Side-chain replacements in a minibinder against a LytR/AlgR family response regulator

The target was a LytR/AlgR family response regulator transcription factor from Eubacterium.

Target sequence: MVNILICDDDKEFECILENKISKVFEKNLNIEHNIVCCDNLTSLEMMLKSDNVNIVFLDIMVNDKNSIDWMIEKQLSNRLTQYIIITSFPVEGYRFSETESCYFLIKSKMNDEQLLNAIKKAISVASKKKEQQIIIKSNGKNCIINVQDIAYIESFNNSIVLHMINNDEYPVCSSLKLFAQKMSPNFLRCHKSFVINMNYIIGYKRYQFTLKNNYDVPISPRLYLKRINDYKNYLLIW

Starting binder sequence: REITIIAETDDQMIIIIRRFDEDGEPEYRIIIIERGDDGDDQFFVFRFYGDEDQIELLLHILLLLFFDRRRH

Predicted complex (target, then binder):
């Protein structure tokens, strides 16, 4: 069962998109689906709280309001729901990089093959996020976290703090070296006391990286230029 | 994979990387680097699935938005 929401104030387009999604599922996917439409962000938010939603098709502009800031907040708190951005005019298209949306569709260029690929990608990304969940012991409690939701890790002598992209913190009795050895290549030791998730970097300034949640993480001054180059190479290797 | 530098000025660089996933579908990463006055850089990284027409339209719009903001 794949639960889908469409949020767009253009009712005619919503009807067209709903029919196209239904056809894509019927012809190409052996998976049950459910589609619900809304025309404003308030209704969308209520549905996200009350229902298990897998995919949201969301217009960048809903009722003359830019949905990007809203989407960023919801993606921080709900890590499994996948967003597919749709738009007639990508005026705010450069801000797509601020979201964790798995696909971007331009209404005038959208066809059934692209729609199928967007849906398949959303399902694949959600499945991968579930596989990346681990159990940690924090403050005497067993906690389930997604490793890729770690924004950065700060160390103390015999312990670390996992700083999550949603601003949650998990103290753990471990060392940076030991914990980081089990992590994927997108984690970079940028300072003797810090490991950063390069997927959340949005910039750098002298001796620090800036993250998507607006935190600054130190870069060792001795290694500054090398760590900047490590990040630039990471972007190109993709 | 294919790496193309589309635009480069003193202040801005736009890079496209194309690769193909396991299903043969093209994936794009668009990297826009905006250089600051004192050596600070900002990065705008887009992940995009689509055909050549959609990527071309997106790039046209990104170029207008980024270069117009700098050339006022």
């Amino acid at each position: 069962m794949v639960n889908i929401l469409i949020c767009d104030d253009d009712k005619e387009f919503e009807c067209i998109l709903e029919n196209k999604i239904s056809k894509v599922f019927e012809k190409n996917l052996n998976i049950e689906h459910n589609i619900v439409c809304c025309d404003n962000l308030t209704s969308l938010e209520m549905m996200l709280k009350s229902d298990n939603v897998n995919i949201v098709f969301l217009d960048i502009m809903v009722n003359d309001k830019n949905s990007i800031d809203w989407m960023i907040e919801k993606q921080l708190s709900n890590r499994l729901t996948q967003y597919i951005i749709i738009t007639s005019f990508p005026v705010e298209g450069y801000r797509f990089s601020e979201t964790e949306s798995c696909y971007f569709l331009i209404k005038s260029k959208m066809n059934d093959e692209q729609l199928l690929n967007a849906i398949k990608k959303a399902i694949s990304v959600a499945s991968k996020k579930k596989e990346q969940q681990i159990i940690i012991k924090s403050n005497g409690k067993n906690c389930i976290i997604n490793v890729q939701d770690i924004a950065y890790i700060e160390s103390f002598n015999n312990s670390i703090v996992l700083h999550m992209i949603n601003n949650d913190e998990y103290p753990v009795c471990s060392s940076l070296k030991l914990f980081a050895q089990k992590m994927s290549p997108n984690f970079l030791r940028c300072h003797k006391s810090f490991v950063i998730n390069m997927n959340y970097i949005i910039g750098y300034k002298r001796y620090q990286f800036t993250l998507k949640n607006n935190y600054d993480v130190p870069i060792s001054p001795r290694l500054y230029l090398k760590r900047i180059n490590d990040y630039k190479n990471y972007l190109l290797i993709w | 994979r294919e790496i193309t530098i589309i635009a480069e000025t003193d202040d801005q660089m736009i890079i496209i990387i194309r690769r193909f996933d396991e299903d043969g579908e093209p994936e794009y990463r668009i990297i826009i680097i905006e250089r600051g006055d004192d050596g600070d850089d900002q990065f705008f990284v887009f992940r995009f699935y689509g055909d050549e027409d959609q990527i071309e339209l997106l790039l046209h719009i990104l170029l207008l938005l980024f270069f117009d903001r700098r050339r006022h």

All structures and changes in binding described here were computed, and none was measured.

Step 1. The binder replacements R1→L and R69→M were predicted to impair binding relative to the starting design, which served as the reference. R1, at the binder's N terminus, had rested against target I237 and hydrogen-bonded to its backbone. Leucine has no side-chain donor and only grazed target L236. In the binder helix, R69 had just brushed target Y94, and methionine found no lasting partner. The lost bond at position 1 was a plausible cause, although other contacts with target Y94 and W238 also lapsed. The reference was kept.

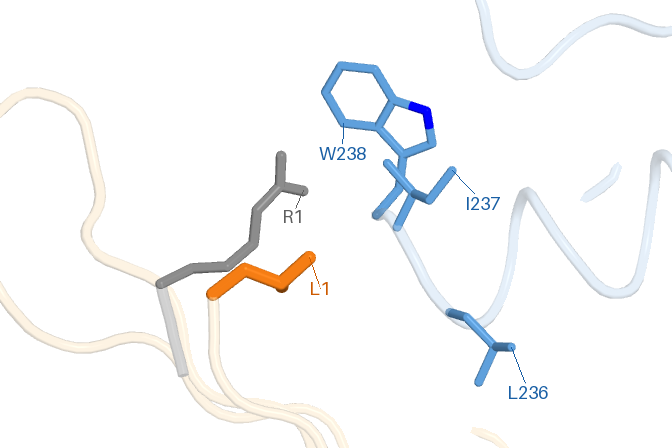
R1→L beside target L236, I237 and W238, with the old side chain in gray, the new one in orange and target residues in blue. These views use one predicted model apiece and draw its polar contacts as dashes; the text counts only contacts that most of the models share.

Step 2. Replacing I17→V and R29→P brought a large predicted loss, and the pair was dropped. I17, in the binder's second strand, had lain against target L236 and W238. R29, in the third, had touched W238 and hydrogen-bonded to the backbone of target L235. The variant could not be placed reliably on the target, so its contacts were unknown. Valine has a shorter reach, while proline lacks arginine's donors and tends to disrupt strands; either could have contributed.

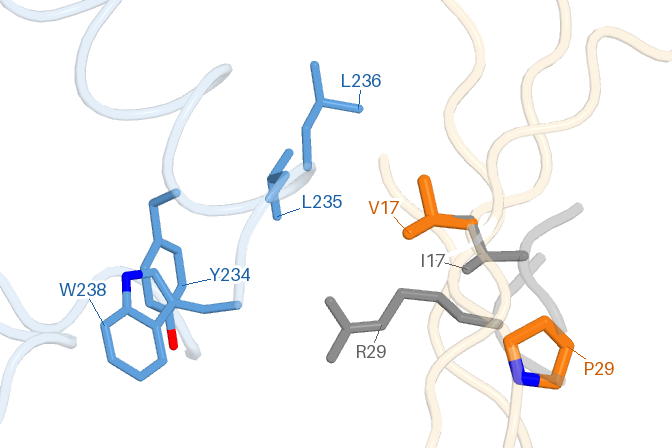
I17→V and R29→P with target Y234, L235, L236 and W238.

Step 3. With I31→M and F43→Y, the design was a much poorer predicted binder and was not retained. I31, in the third strand, had contacted target L235. F43, in the fourth, had paired its backbone with target I202 and nestled its ring among target I202, G203, Y204, Y231, K232 and L235. No dependable arrangement of the new complex emerged. So enclosed a site may have had little room for a hydroxyl, but the flexible methionine could also have been responsible.

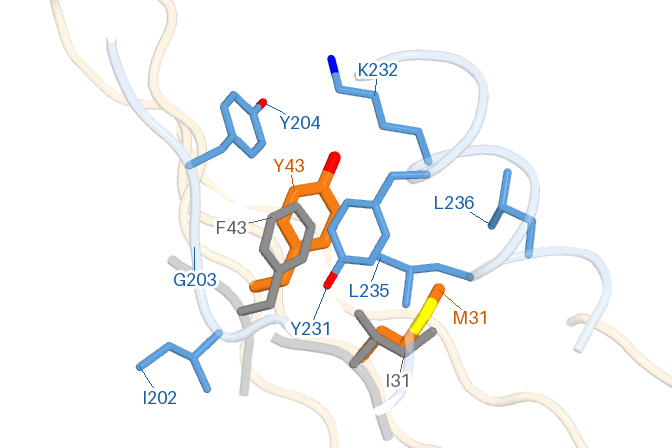
F43→Y and I31→M with target I202, G203, Y204, Y231, K232, L235 and L236.

Step 4. F43→R together with Y49→P was predicted to impair binding. Arginine formed hydrogen bonds with target Y231 and the backbone of target I201, but gave up the backbone pairing with I202 and the contacts with G203, Y204, K232 and L235. In the loop before the binder helix, proline lay against target F96 and Y103 but lost tyrosine's hydrogen bond to target K121. The new polar bonds apparently did not repay these losses, and the reference stood.

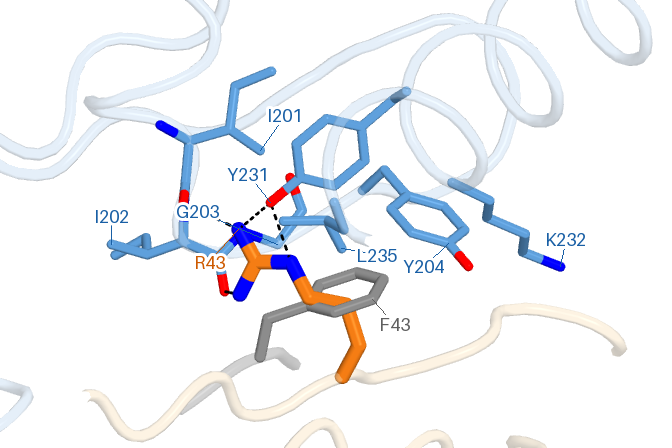
F43→R with target I201 to Y204, Y231, K232 and L235.

Step 5. F44→Y and L65→R left predicted binding about the same, and neither was carried forward. F44, in the fourth strand, had only skimmed target Y94 and S97, and tyrosine made no persistent contact. In the helix, arginine lay against Y94 as leucine had done. Its long aliphatic stem may have stood in for the hydrophobic side chain.

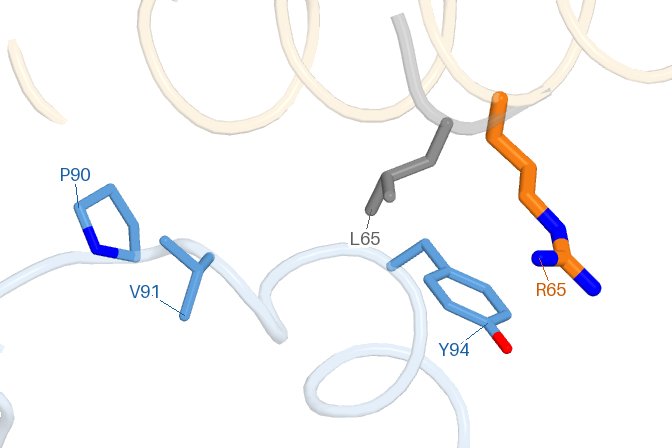
L65→R with target P90, V91 and Y94.

Step 6. A large predicted loss followed R1→K and I31→E, so the reference was unchanged. The variant's position on the target was too uncertain for contacts to be assigned. Lysine kept the charge of R1 but offered fewer ways to bond to the backbone of target I237. Glutamate put a charge where I31 had met the nonpolar target L235, probably a poor match, though its effect was not tested alone.

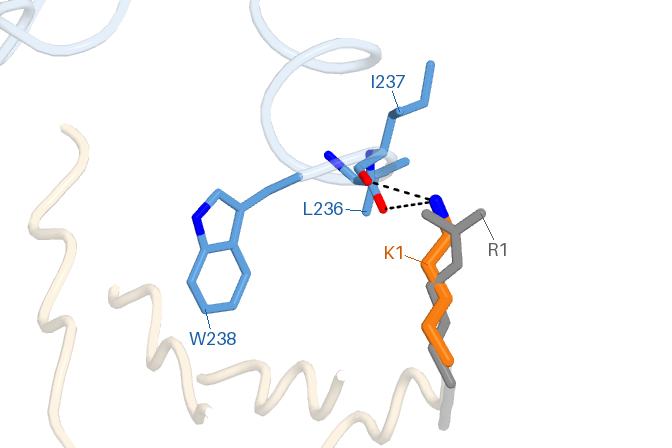
R1→K with target L236, I237 and W238.

Step 7. The combination of V45→A and G50→A gave a poorer predicted binder, which was set aside. V45, in the fourth strand, had touched target L235; alanine instead paired its backbone with target E98, and the binder shifted on the target. Loop position 50 made only marginal contact with either residue. Binder D23 gained salt bridges to target K121 and K128, while binder E27 lost its bridge to K121 and binder F46 and L62 left target Y94. Valine may have helped to hold the original placement.

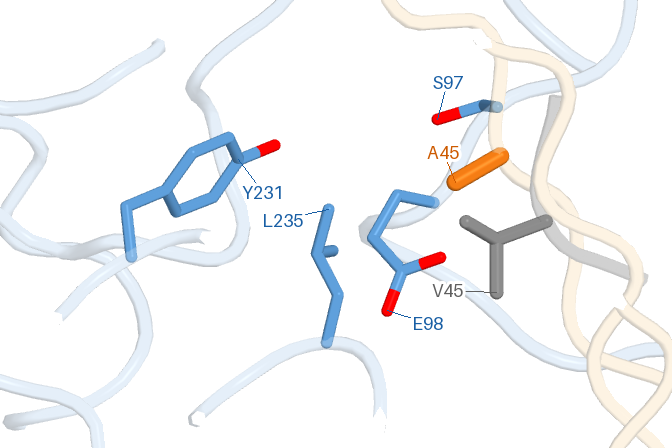
V45→A with target S97, E98, Y231 and L235.

Step 8. D23→F and Q42→R were predicted to improve binding, and this design became the reference. D23, in the loop between the second and third strands, had scarcely reached target K120. Phenylalanine settled against K120 and S124 on a target helix, where a ring could cover the aliphatic part of the lysine. Position 42 remained at the fringe of target I202 and G203. Nearby, binder E22 gained a hydrogen bond to S124, although some contacts of binder F46 and D51 were lost. The contacts pointed to F23 as the likelier contributor, without isolating it.

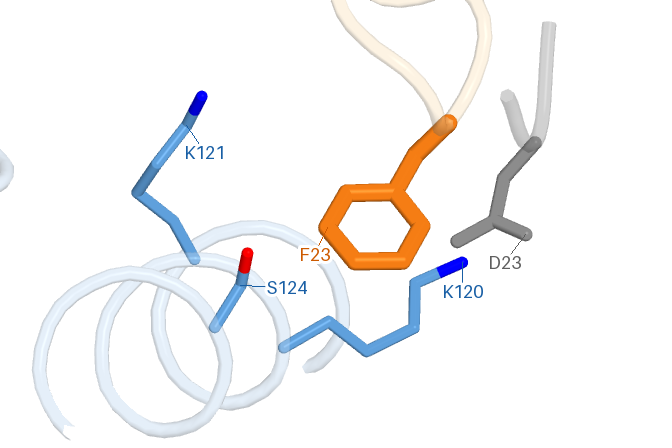
D23→F with target K120, K121 and S124.

Step 9. No clear change in predicted binding came from D41→E and F46→P, both in the fourth strand, and the reference was retained. Glutamate reproduced aspartate's interactions: backbone pairing, a hydrogen bond and close contact with target Y204, and a salt bridge to target K232. Proline touched target S97 as phenylalanine had. The neighbouring binder R47 lost contacts with target F96 and S97, while binder F48 gained one with F96, perhaps in compensation.

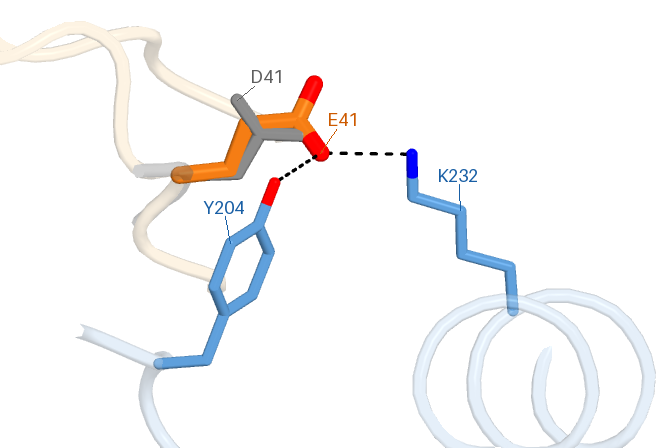
D41→E with target Y204 and K232.

Step 10. E27→F and R29→W were predicted to impair binding severely and were discarded. Both third-strand residues had leaned on target W238, with E27 also forming a salt bridge to target K121 and R29 bonding to the backbone of target L235. The modelled complex was too doubtful to interpret. Two bulky rings may have crowded W238, and phenylalanine could not have kept the salt bridge.

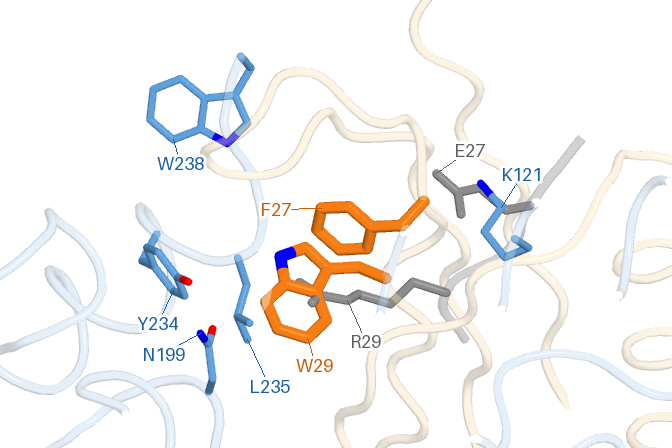
R29→W and E27→F with target K121, N199, Y234, L235 and W238.

Step 11. Shortening two side chains, E25→D and F48→V, produced a predicted loss. E25, in the third strand, had hydrogen-bonded to target Y103 and touched target N117; aspartate only just reached N117. In the fourth strand, valine met target F96 in place of F104, which phenylalanine had contacted. Binder R47 also lost its bonds to target S97 and T99. Reach seemed to matter at one or both positions, and the reference was kept.

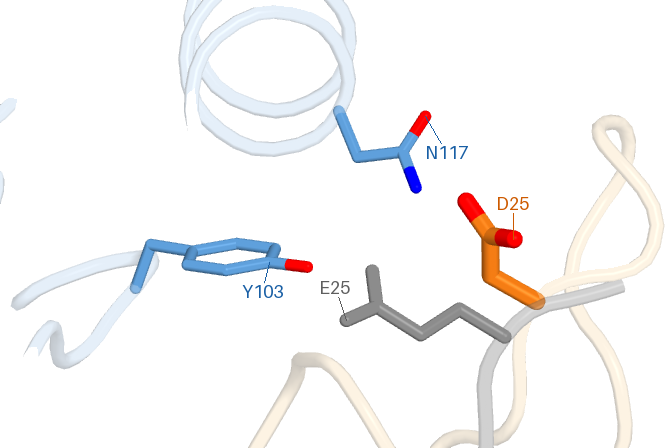
E25→D with target Y103 and N117.

Step 12. D40→S with L58→I yielded a better predicted binder, which was adopted as the reference. Serine, in the fourth strand, lay against target K205 as aspartate had. Isoleucine, in the helix, preserved leucine's contacts with target G93 and Y94. The only new feature was a nominally unfavorable approach of binder R35 to the like-charged target K232. The contacts did not explain the predicted gain.

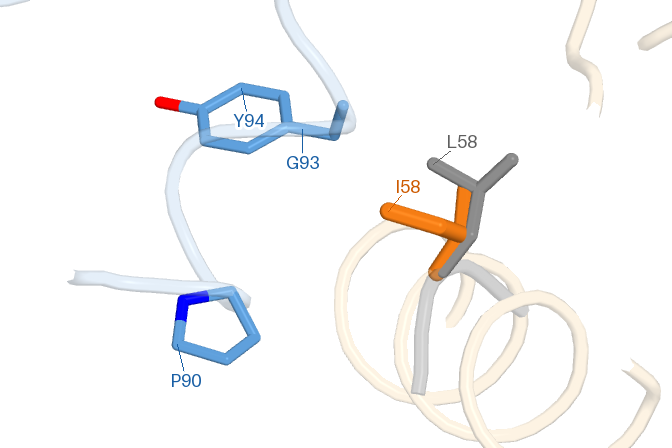
L58→I with target P90, G93 and Y94.

Step 13. R29→K and L57→E led to a large predicted loss and were rejected. Lysine kept both the bond to the backbone of target L235 and the contact with target W238. In the helix, glutamate stayed against target P90 and formed a salt bridge to target K109, but lost leucine's contact with target V91. Binder R19 also lost its bond to W238, D21 its bridge to target K121, and V45 its contact with L235. A charge beside the nonpolar P90 and V91 may have been costly, but lysine's preserved contacts did not rule out a role for position 29.

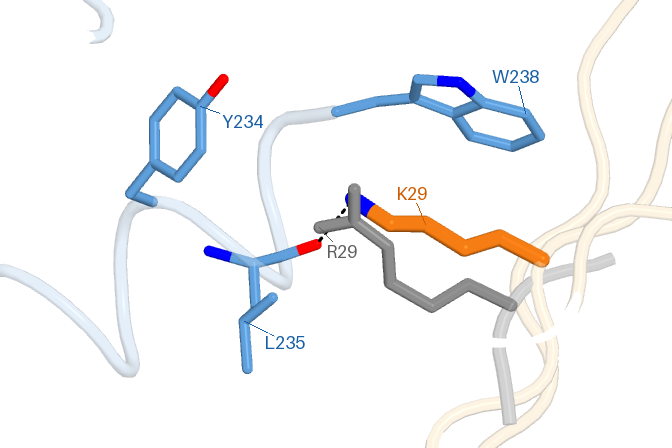
R29→K with target Y234, L235 and W238.

Step 14. The design carrying R19→F and R29→G was a far poorer predicted binder, and the reference remained. Phenylalanine, in the second strand, still touched target W238 but could not make arginine's hydrogen bond to its backbone. Glycine lost the bond to target L235 and nearly all contact with W238. Binder E27 also left W238, and V45 left L235. Removing both arginines probably loosened the hold on the target's C-terminal end.

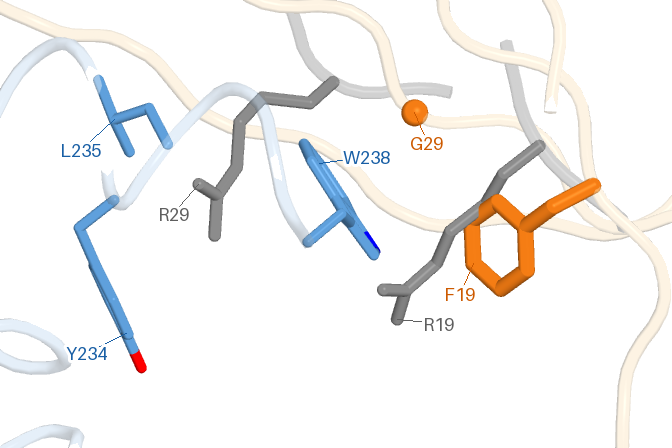
R29→G and R19→F with target Y234, L235 and W238.

Step 15. D41→E, this time with Y49→Q, gave a predicted gain, and both replacements entered the reference. E41 again matched aspartate's contacts with target Y204 and K232. Glutamine gave up tyrosine's contact with target F96 but stayed against target Y103 and K121, hydrogen-bonded to K121 and paired its backbone with target F104. Binder D51 also paired with F104, and binder R35 no longer approached K232. The slimmer polar residue may have let the loop settle along the target strand. The contacts thus pointed to Q49, although neither replacement was tried alone.

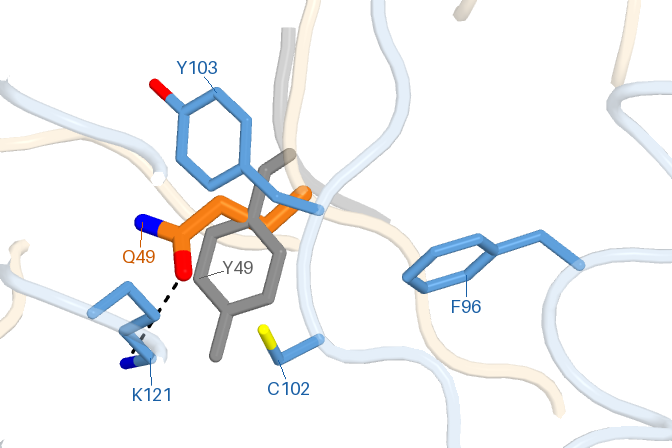
Y49→Q with target F96, C102, Y103 and K121.

Step 16. E22→A and D53→N made little difference to predicted binding and were not adopted. Alanine lost the loop glutamate's hydrogen bond to target S124 and its salt bridge to target K128. At the start of the helix, asparagine lost aspartate's bridge to target K109, and binder D51 lost its own bridge to that lysine. These charge pairs may have been worth little because water competed for them.

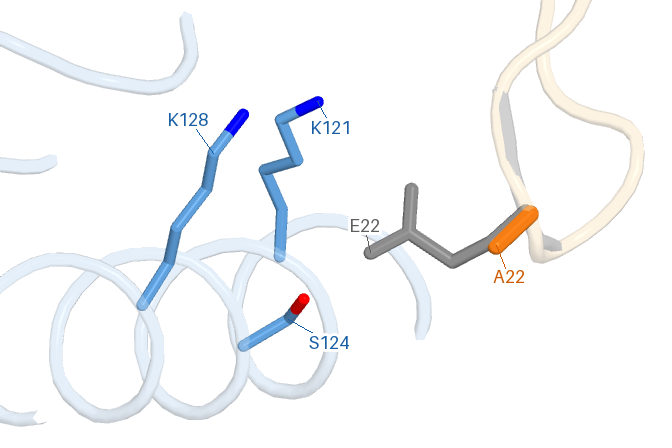
E22→A with target K121, S124 and K128.

The best design was the reference from step 15, a far better predicted binder than the start, with a confidently modelled interface. It carried D23→F, D40→S, D41→E, Q42→R, Y49→Q and L58→I.

Final binder sequence: REITIIAETDDQMIIIIRRFDEFGEPEYRIIIIERGDDGSERFFVFRFQGDEDQIELILHILLLLFFDRRRH

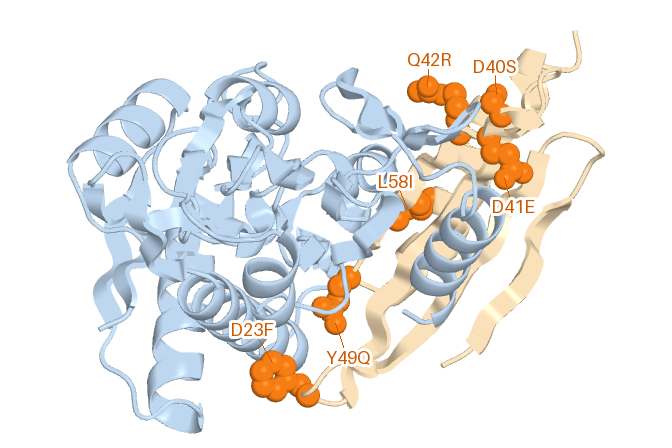
The final complex, with the target in pale blue, the binder in pale orange and side chains that differ from the start as orange spheres.

Because replacements came in pairs, preferences at single positions remained inferences. The predictions favored a binder that enclosed the target's C-terminal L235 to W238 with nonpolar I15, I17, I31 and V45, and with R1, R19 and R29 bonding to the backbone there. They favored F43 in the pocket between target I202 and Y231, and either acid at position 41 beside target Y204 and K232. Along the target helix bearing N117 to S124, the preferred binder residues were F23 and the long acids E25 and E27. F48 and Q49 suited the target strand at Y103 and F104, and aliphatic residues at 57, 58, 61 and 62 covered target P90 to Y94.

Every design that replaced R1, R29, I31 or F43 was a poorer predicted binder, even when the replacement was conservative. The predictions also argued against a charge at binder position 31 or 57 and against shorter side chains at 25, 45 and 48. Salt bridges to target K109 and K128 appeared dispensable, and binder positions 44, 46 and 65 tolerated the replacements tried.